# Side-chain substitutions in a minibinder against a HIT domain-containing protein

A surface that mixes nonpolar side chains with charged groups and exposed backbone poses a double problem. A binder must cover the greasy parts closely, while compensating any polar group that it strips of water. The site considered here, on a HIT domain-containing protein, offered such a mixture, spread over loops, helices and strands.

Target sequence, possibly one domain of a larger protein: MTNPAYDPDNIFAKILKGEIPSVKLYEDDDTLAFMDVMPQATGHLLVIPKAASRNMLDADPAVLSRLMPMVQKLAVAAKEAFDADGVSVAQFNEAAAGQTVNHLHFHIIPRHEGVPLKAHAGKMEDIEVLKANAEKIKAAL

Starting minibinder, 80 residues: MKKKKKYVKVFRQDGKTYLNIFASYDDLKMLFMLLLPKGLKLEVKESEKIDDYPLVIAEVDEEKVDKIVEIAKKNGFKEL

In silico complex, binder last:
């Protein structure tokens, strides 16, 4: 049995290498968090390990253990920042399950009662909206 | 390994300038992230899925389209 190899040219790897810019929320030695540029709801953010892991199926358990406290902290901060009724935390493994970028990442999506999730496809958010939303989340950390 | 070709194509209709963009979601997100800090806006008008890849039609400012295409080509998109 072989798992697909990690492709070091995926967009999240390029963000980590400084080749692609991001609207950053948080960074430490192990973790980067930033705003999704095609948000499915106001405040949609991503949390990734710096370690080169394709998804949960190949990740070192130690990487997951270091990452998850920050996922929790950012989920709490995002809920507070947007006065959300709830927060979706989602992670997908392989294309059949909805994974589109092959670097381990957690979606954190604030949710409001009666407001449906936007479709995944293709709408680019305004940079100033992303920056403003990022400042709200940072203030709640 | 299942990478598909990725492309952009400029077309003009009714006095407006558009890009057809065909790419994986990964590559589409990459392009958007490169364009955002440069103020190079894409206004998505239509999107459909062909063989698991989005095909996107986006309106763009005529005066910015050449720069957008240049960035796309530097990042592996073909211009059709």
């Amino acid at each position: 049995m072989t798992n697909p190899a990690y492709d070091p040219d995926n967009i999240f790897a390029k963000i980590l290498k400084g080749e692609i810019p991001s609207v950053k929320l948080y960074e430490d030695d192990d973790t980067l968090a930033f705003m999704d540029v095609m948000p499915q709801a106001t405040g949609h953010l991503l949390v990734i390990p710096k370690a080169a892991s394709r998804n949960m199926l190949d990740a070192d358990p130690a990487v997951l253990s270091r990452l998850m406290p920050m996922v929790q902290k950012l989920a709490v901060a995002a809920k507070e920042a947007f006065d959300a009724d709830g927060v979706s935390v989602a992670q997908f493994n392989e294309a059949a399950a909805g994974q589109t970028v092959n670097h381990l990442h957690f979606h954190i999506i604030p949710r409001h009662e009666g407001v449906p999730l936007k479709a995944h496809a293709g709408k680019m958010e305004d940079i100033e909206v992303l920056k403003a939303n990022a400042e709200k989340i940072k203030a709640a950390l | 390994m299942k990478k598909k070709k990725k492309y952009v194509k400029v077309f003009r209709q009714d006095g407006k300038t558009y890009l057809n963009i065909f790419a994986s979601y990964d590559d589409l997100k990459m392009l958007f992230m490169l364009l955002l800090p440069k103020g190079l806006k894409l206004e998505v008008k239509e999107s459909e899925k062909i063989d698991d890849y989005p095909l996107v039609i986006a309106e763009v400012d005529e005066e910015k389209v050449d720069k957008i295409v240049e960035i796309a080509k530097k990042n592996g998109f073909k211009e059709l």

All structures and all changes in binding came from computation, and none was checked by experiment. Each round altered the parent, meaning the best design up to that point. Substitutions always refer to the binder. The starting design had no reliably modelled position on the target, so its contacts were unknown.

## Round 1: p.Met30Leu

Met30, in the binder's first helix, had no assignable partner when it was replaced by branched leucine. Predicted binding was weaker. The variant also lacked a dependable placement, leaving no contacts to explain the decline.

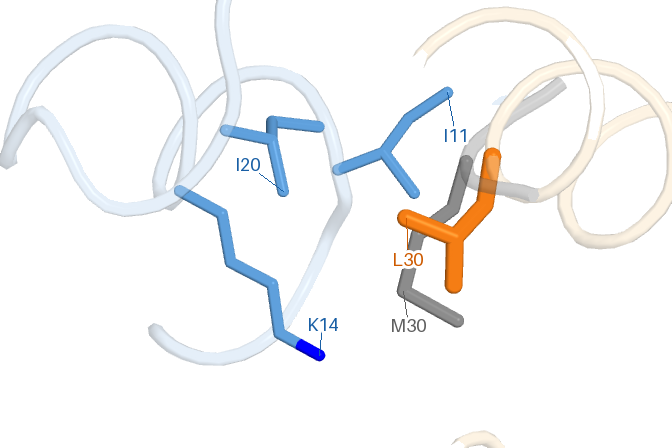
The p.Met30Leu substitution with target Ile11, Lys14 and Ile20, showing the old side chain in gray, the new one in orange and target residues in blue. Throughout, dashed lines are the polar contacts of just the one model drawn; the text counts only contacts that most of the models share.

## Round 2: p.Leu34Val

Leu34, a turn along the same helix and also without known contacts, was shortened to valine. This design ranked lower, and its docking remained uncertain. Valine suits helices less well than leucine, although nothing established that as the cause.

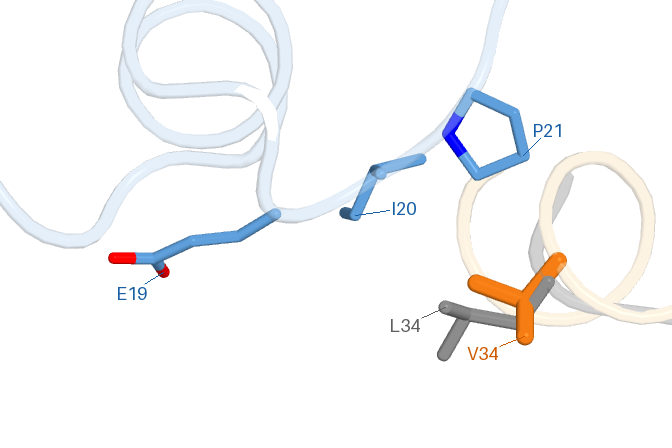
The p.Leu34Val substitution with target Glu19, Ile20 and Pro21.

## Round 3: p.Lys29Ile/p.Leu34Phe

These substitutions removed a charge and added an aromatic ring at helix positions whose partners were unknown. Computed binding went down. The complex was still unresolved, and neither change could be blamed individually.

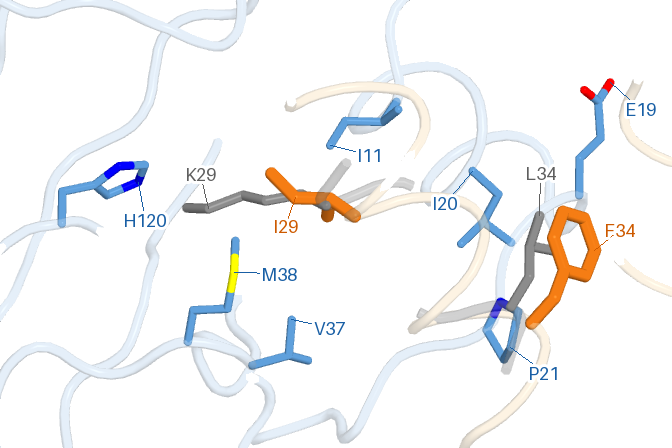
The p.Lys29Ile/p.Leu34Phe pair with target Ile11, Ile20, Val37, Met38 and neighbors.

## Round 4: p.Asp26Glu

Asp26, early in the first helix and likewise without defined contacts, gained one methylene while keeping its charge. Predicted affinity rose sharply, and this variant became the parent.

The binder now had a credible placement. Glu26 hydrogen-bonded to the backbone of target Ile11 and lay against target Ile11 and Val101. A carboxylate is a good acceptor for a backbone NH, and the longer side chain probably let it reach one.

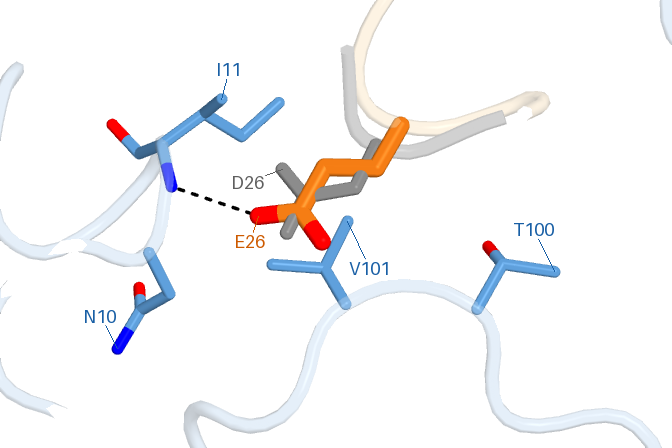
The p.Asp26Glu substitution with target Asn10, Ile11, Thr100 and Val101.

## Round 5: p.Leu42Trp

Leu42, in a binder loop, rested against target Met124 and was exchanged for tryptophan. The design ranked far below the parent. Despite its size, Trp42 only grazed Met124, suggesting that the rigid ring could not settle where leucine had fitted.

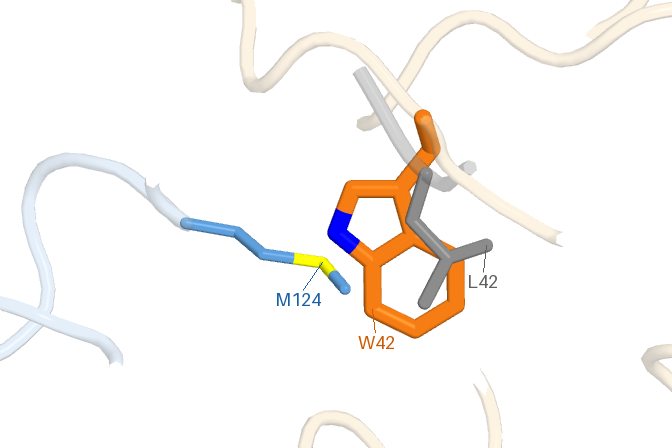
The p.Leu42Trp substitution with target Met124.

## Round 6: p.Leu42Ser

The same leucine, covering target Met124, next became a small, polar serine. Predicted affinity fell. Ser42 hardly reached the methionine. With both a larger and a smaller residue losing this contact, the position appeared to prefer a medium-sized nonpolar side chain.

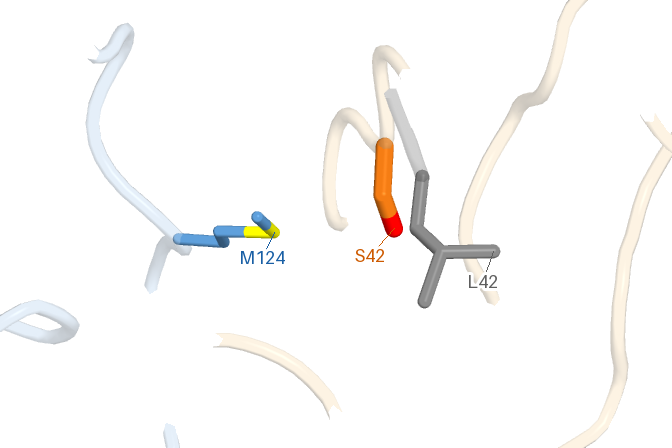
The p.Leu42Ser substitution with target Met124.

## Round 7: p.Glu26Val

Valine replaced Glu26, which bonded to the target's Ile11 backbone and touched Val101. Computed binding dropped steeply, and the binder could no longer be placed with confidence. Valine is short and has no side-chain acceptor, so the loss of the hydrogen bond was a likely cause.

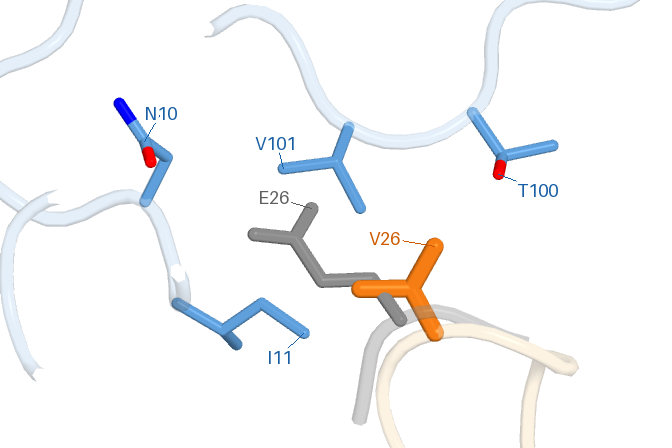
The p.Glu26Val substitution with target Asn10, Ile11, Thr100 and Val101.

## Round 8: p.Leu35Arg

Leu35, in the first helix, only brushed target Met124 before it was changed to arginine. Predicted binding was much weaker, with no trustworthy docking arrangement. So light a contact did not explain so large a loss, though a bulky charge may have been hard to accommodate beside a nonpolar patch.

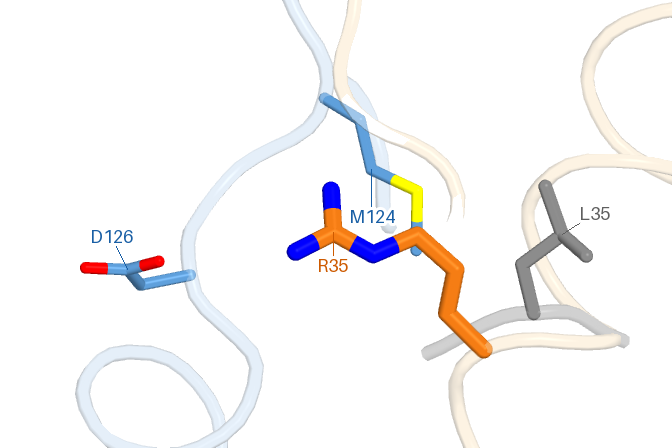
The p.Leu35Arg substitution with target Met124 and Asp126.

## Round 9: p.Glu26Ile

Isoleucine took the place of Glu26 and its contacts with target Ile11 and Val101. The variant ranked much lower and had no settled position. Offering more nonpolar surface than valine apparently did not compensate for the missing backbone hydrogen bond.

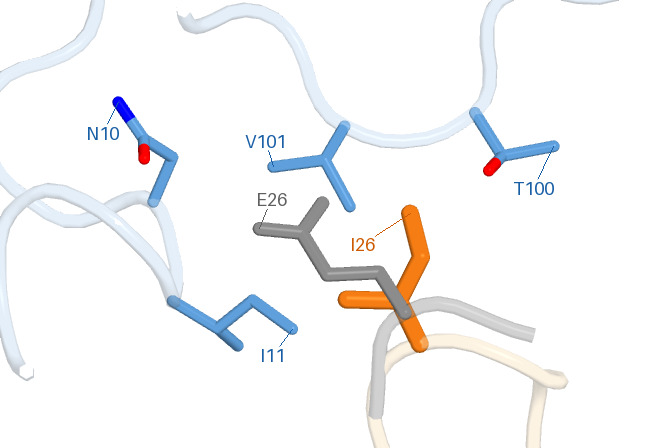
The p.Glu26Ile substitution with target Asn10, Ile11, Thr100 and Val101.

## Round 10: p.Glu26Lys

This substitution reversed the charge of Glu26, the hydrogen-bond partner of target Ile11. Predicted affinity fell heavily, and the placement became unreliable. Lysine has ample reach, but its ammonium group cannot accept a hydrogen bond, which suggested that length alone was insufficient.

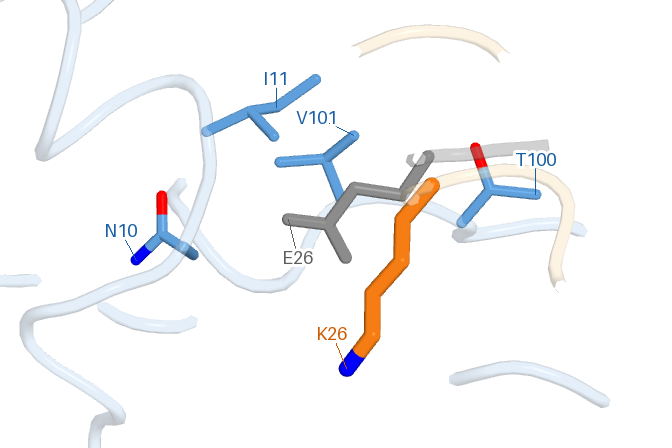
The p.Glu26Lys substitution with target Asn10, Ile11, Thr100 and Val101.

## Round 11: p.Leu36Val

Leu36, late in the first helix, sat against target Val37, Met124 and Ile127 and was trimmed to valine. Computed binding went up substantially, making this the new parent.

Val36 kept the same partners, and the differences appeared elsewhere. Binder Lys29 reached target Phe12, and binder Val44 met target Gly122 and Lys123, while binder Met30 left target Ile20. The smaller side chain may have let the binder seat itself more snugly, an example of how a substitution can act beyond its own contacts.

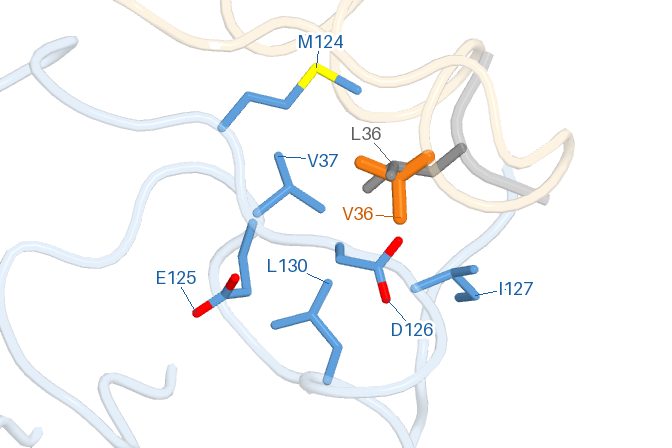
The p.Leu36Val substitution with target Val37, Met124, Ile127 and neighbors.

## Round 12: p.Leu28Tyr

Leu28, a helix residue in contact with target Met38, was enlarged to tyrosine. Predicted binding was far weaker.

Tyr28 kept Met38 and added target Ala121. Binder Lys29 gained a hydrogen bond to target Thr100, but lost target Phe12 and its salt bridge to target Asp36. Binder Met30 regained target Ile20, while binder Met33 left target Ser22. The ring probably shifted the interface, at a cost that the new contacts did not repay.

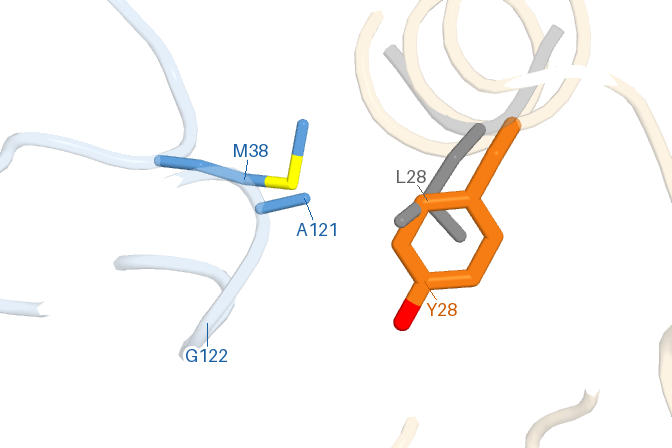
The p.Leu28Tyr substitution with target Met38, Ala121 and Gly122.

## Round 13: p.Phe32Trp

Phe32 projected from the helix onto target Met38 and Met124 and was replaced by tryptophan. Computed binding went down a long way. Trp32 retained both methionines and added target Val37, but binder Val44 lost target Lys123. The larger ring may have disturbed a close fit, although these modest contact changes did not fully account for the drop.

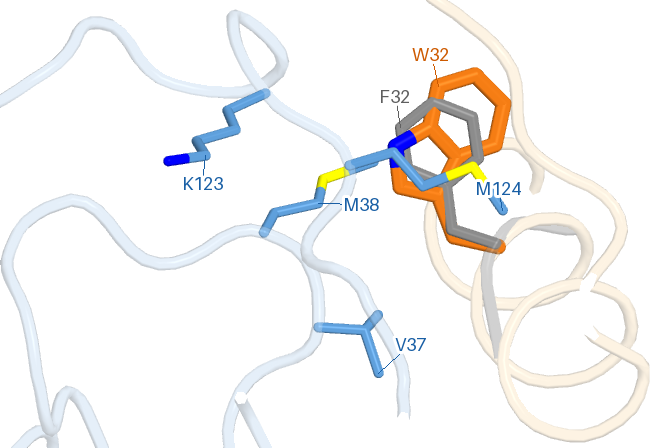
The p.Phe32Trp substitution with target Val37, Met38, Lys123 and Met124.

## Round 14: p.Leu28Tyr/p.Lys29Arg

Tyrosine was tried again at Leu28, beside target Met38, together with arginine at Lys29. That lysine touched target Ile11, Phe12 and Met38 and formed a salt bridge with target Asp36. The pair ranked far lower than the parent.

Tyr28 kept Met38, and Arg29 preserved the salt bridge but missed Phe12. Binder Met33, Leu42 and Val44 lost target Ser22, Met124 and Lys123, respectively, while binder Met30 recovered target Ile20. Tyr28 had already caused a large predicted loss alone, so arginine failed to rescue it but was not necessarily harmful itself.

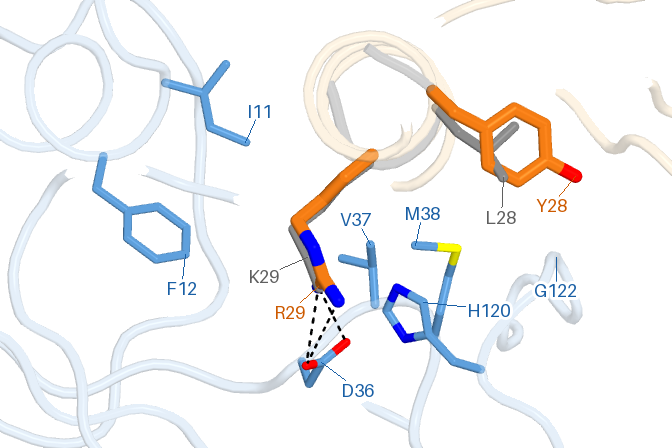
The p.Leu28Tyr/p.Lys29Arg pair with target Ile11, Phe12, Asp36, Met38 and neighbors.

## Round 15: p.Glu26Lys/p.Leu35Met

Lysine at Glu26, the partner of target Ile11 and Val101, was combined with methionine at Leu35, which now leaned on target Met124. Predicted affinity fell sharply, and no dependable complex emerged. The charge reversal had done the same on an earlier parent, so little could be learned about methionine here.

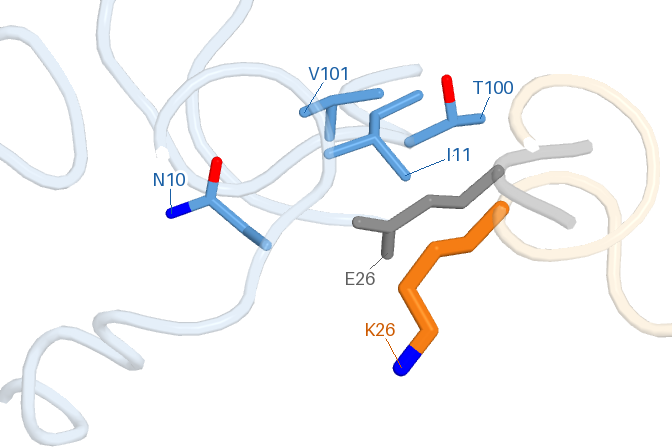
The p.Glu26Lys substitution from this pair with target Asn10, Ile11, Thr100 and Val101.

## Round 16: p.Glu26Trp

Glu26, still bonded to the target's Ile11 backbone, was exchanged for tryptophan. Predicted binding weakened greatly, and the docking was again uncertain. The indole ring offers bulk and a hydrogen-bond donor, whereas the substitutions at this position collectively pointed to a need for an acceptor with enough reach.

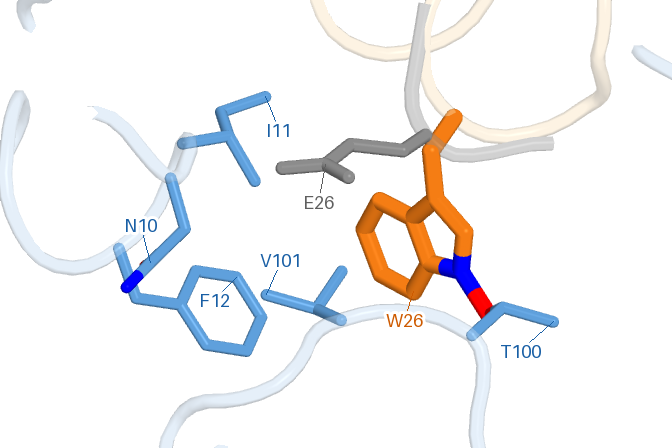
The p.Glu26Trp substitution with target Asn10, Ile11, Phe12, Thr100 and Val101.

## Round 17: p.Phe32Tyr

A hydroxyl was added to Phe32, the ring contacting target Met38 and Met124. Computed binding went down, though less than with tryptophan.

Tyr32 kept both methionines, but binder Leu28, Lys29 and Val44 lost target Met38, Phe12 and Gly122, respectively. Binder Met30 regained target Ile20. As with tryptophan, extending the ring seemed to unsettle the surrounding fit.

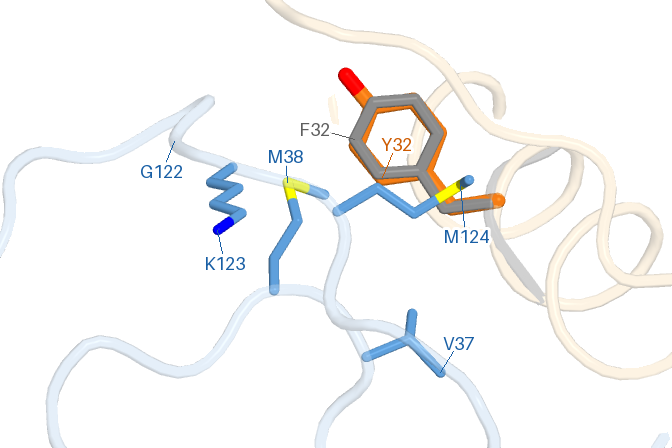
The p.Phe32Tyr substitution with target Val37, Met38, Gly122, Lys123 and Met124.

## Round 18: p.Lys29Tyr/p.Met33Ala

Lys29, which touched target Ile11, Phe12 and Met38 and paired with target Asp36, became tyrosine. A helical turn away, Met33 lay across target Ile15, Ile20, Ser22, Phe34 and Val37 and was cut back to alanine. Predicted binding was stronger, and both substitutions were kept.

Tyr29 contacted target Ile11, Phe12, Asp36, Val37, Met38 and Leu46 and hydrogen-bonded to the backbone of target Met35 and Val37. Ala33 only skimmed target Ile20, Pro21 and Val37, while binder Met30 returned to target Ile20. A ring that covered nonpolar surface and satisfied backbone groups plausibly outweighed the lost salt bridge, and alanine may have made room for it. Neither substitution was tested alone, so the credit belonged to the pair.

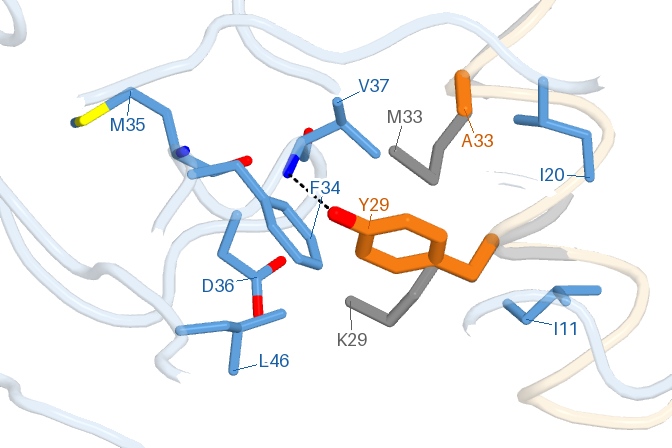
The p.Lys29Tyr/p.Met33Ala pair with target Ile11, Ile20, Met35, Asp36, Val37, Leu46 and neighbors.

## The resulting design

The best design overall carried p.Asp26Glu/p.Lys29Tyr/p.Met33Ala/p.Leu36Val. It ranked far above the start, and its interface was predicted with confidence.

Final sequence: MKKKKKYVKVFRQDGKTYLNIFASYEDLYMLFALLVPKGLKLEVKESEKIDDYPLVIAEVDEEKVDKIVEIAKKNGFKEL

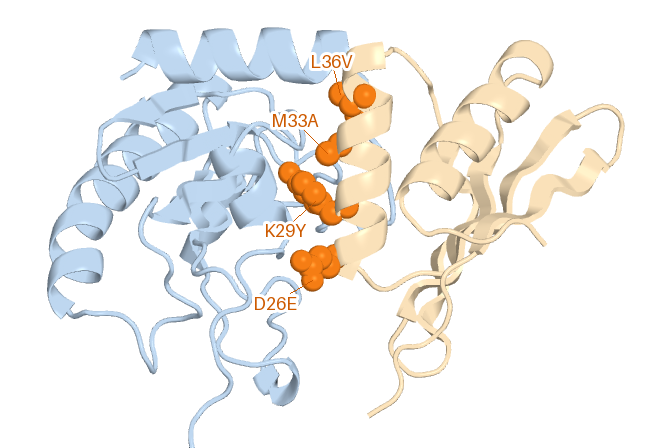
The whole final complex, with the target in pale blue, the binder in pale orange and side chains that differ from the start as orange spheres.

## What this target wanted from a binder

The predictions favored a helix that combined close nonpolar contact with hydrogen bonds to the target's backbone. At binder position 26 they preferred glutamate, bonded to target Ile11, over every alternative tried. At position 29 they favored tyrosine reaching the backbone of target Met35 and Val37, in combination with a small alanine at 33.

Around target Met38 and Met124, the modelled preference was for nonpolar side chains of the proper size: leucine at binder positions 28, 35 and 42, phenylalanine at 32 and valine at 36. Binder Tyr25, Pro37, Val44 and Ser47 also contacted the target, the last through a hydrogen bond to the backbone of target Ala121, but none was varied.

The predictions argued against replacing binder Glu26, enlarging positions 28, 32 or 42, shrinking 42 to serine, or placing arginine at 35. Extra bulk sometimes added a local contact while costing others, so the computed advantage lay with side chains that let the whole interface fit together.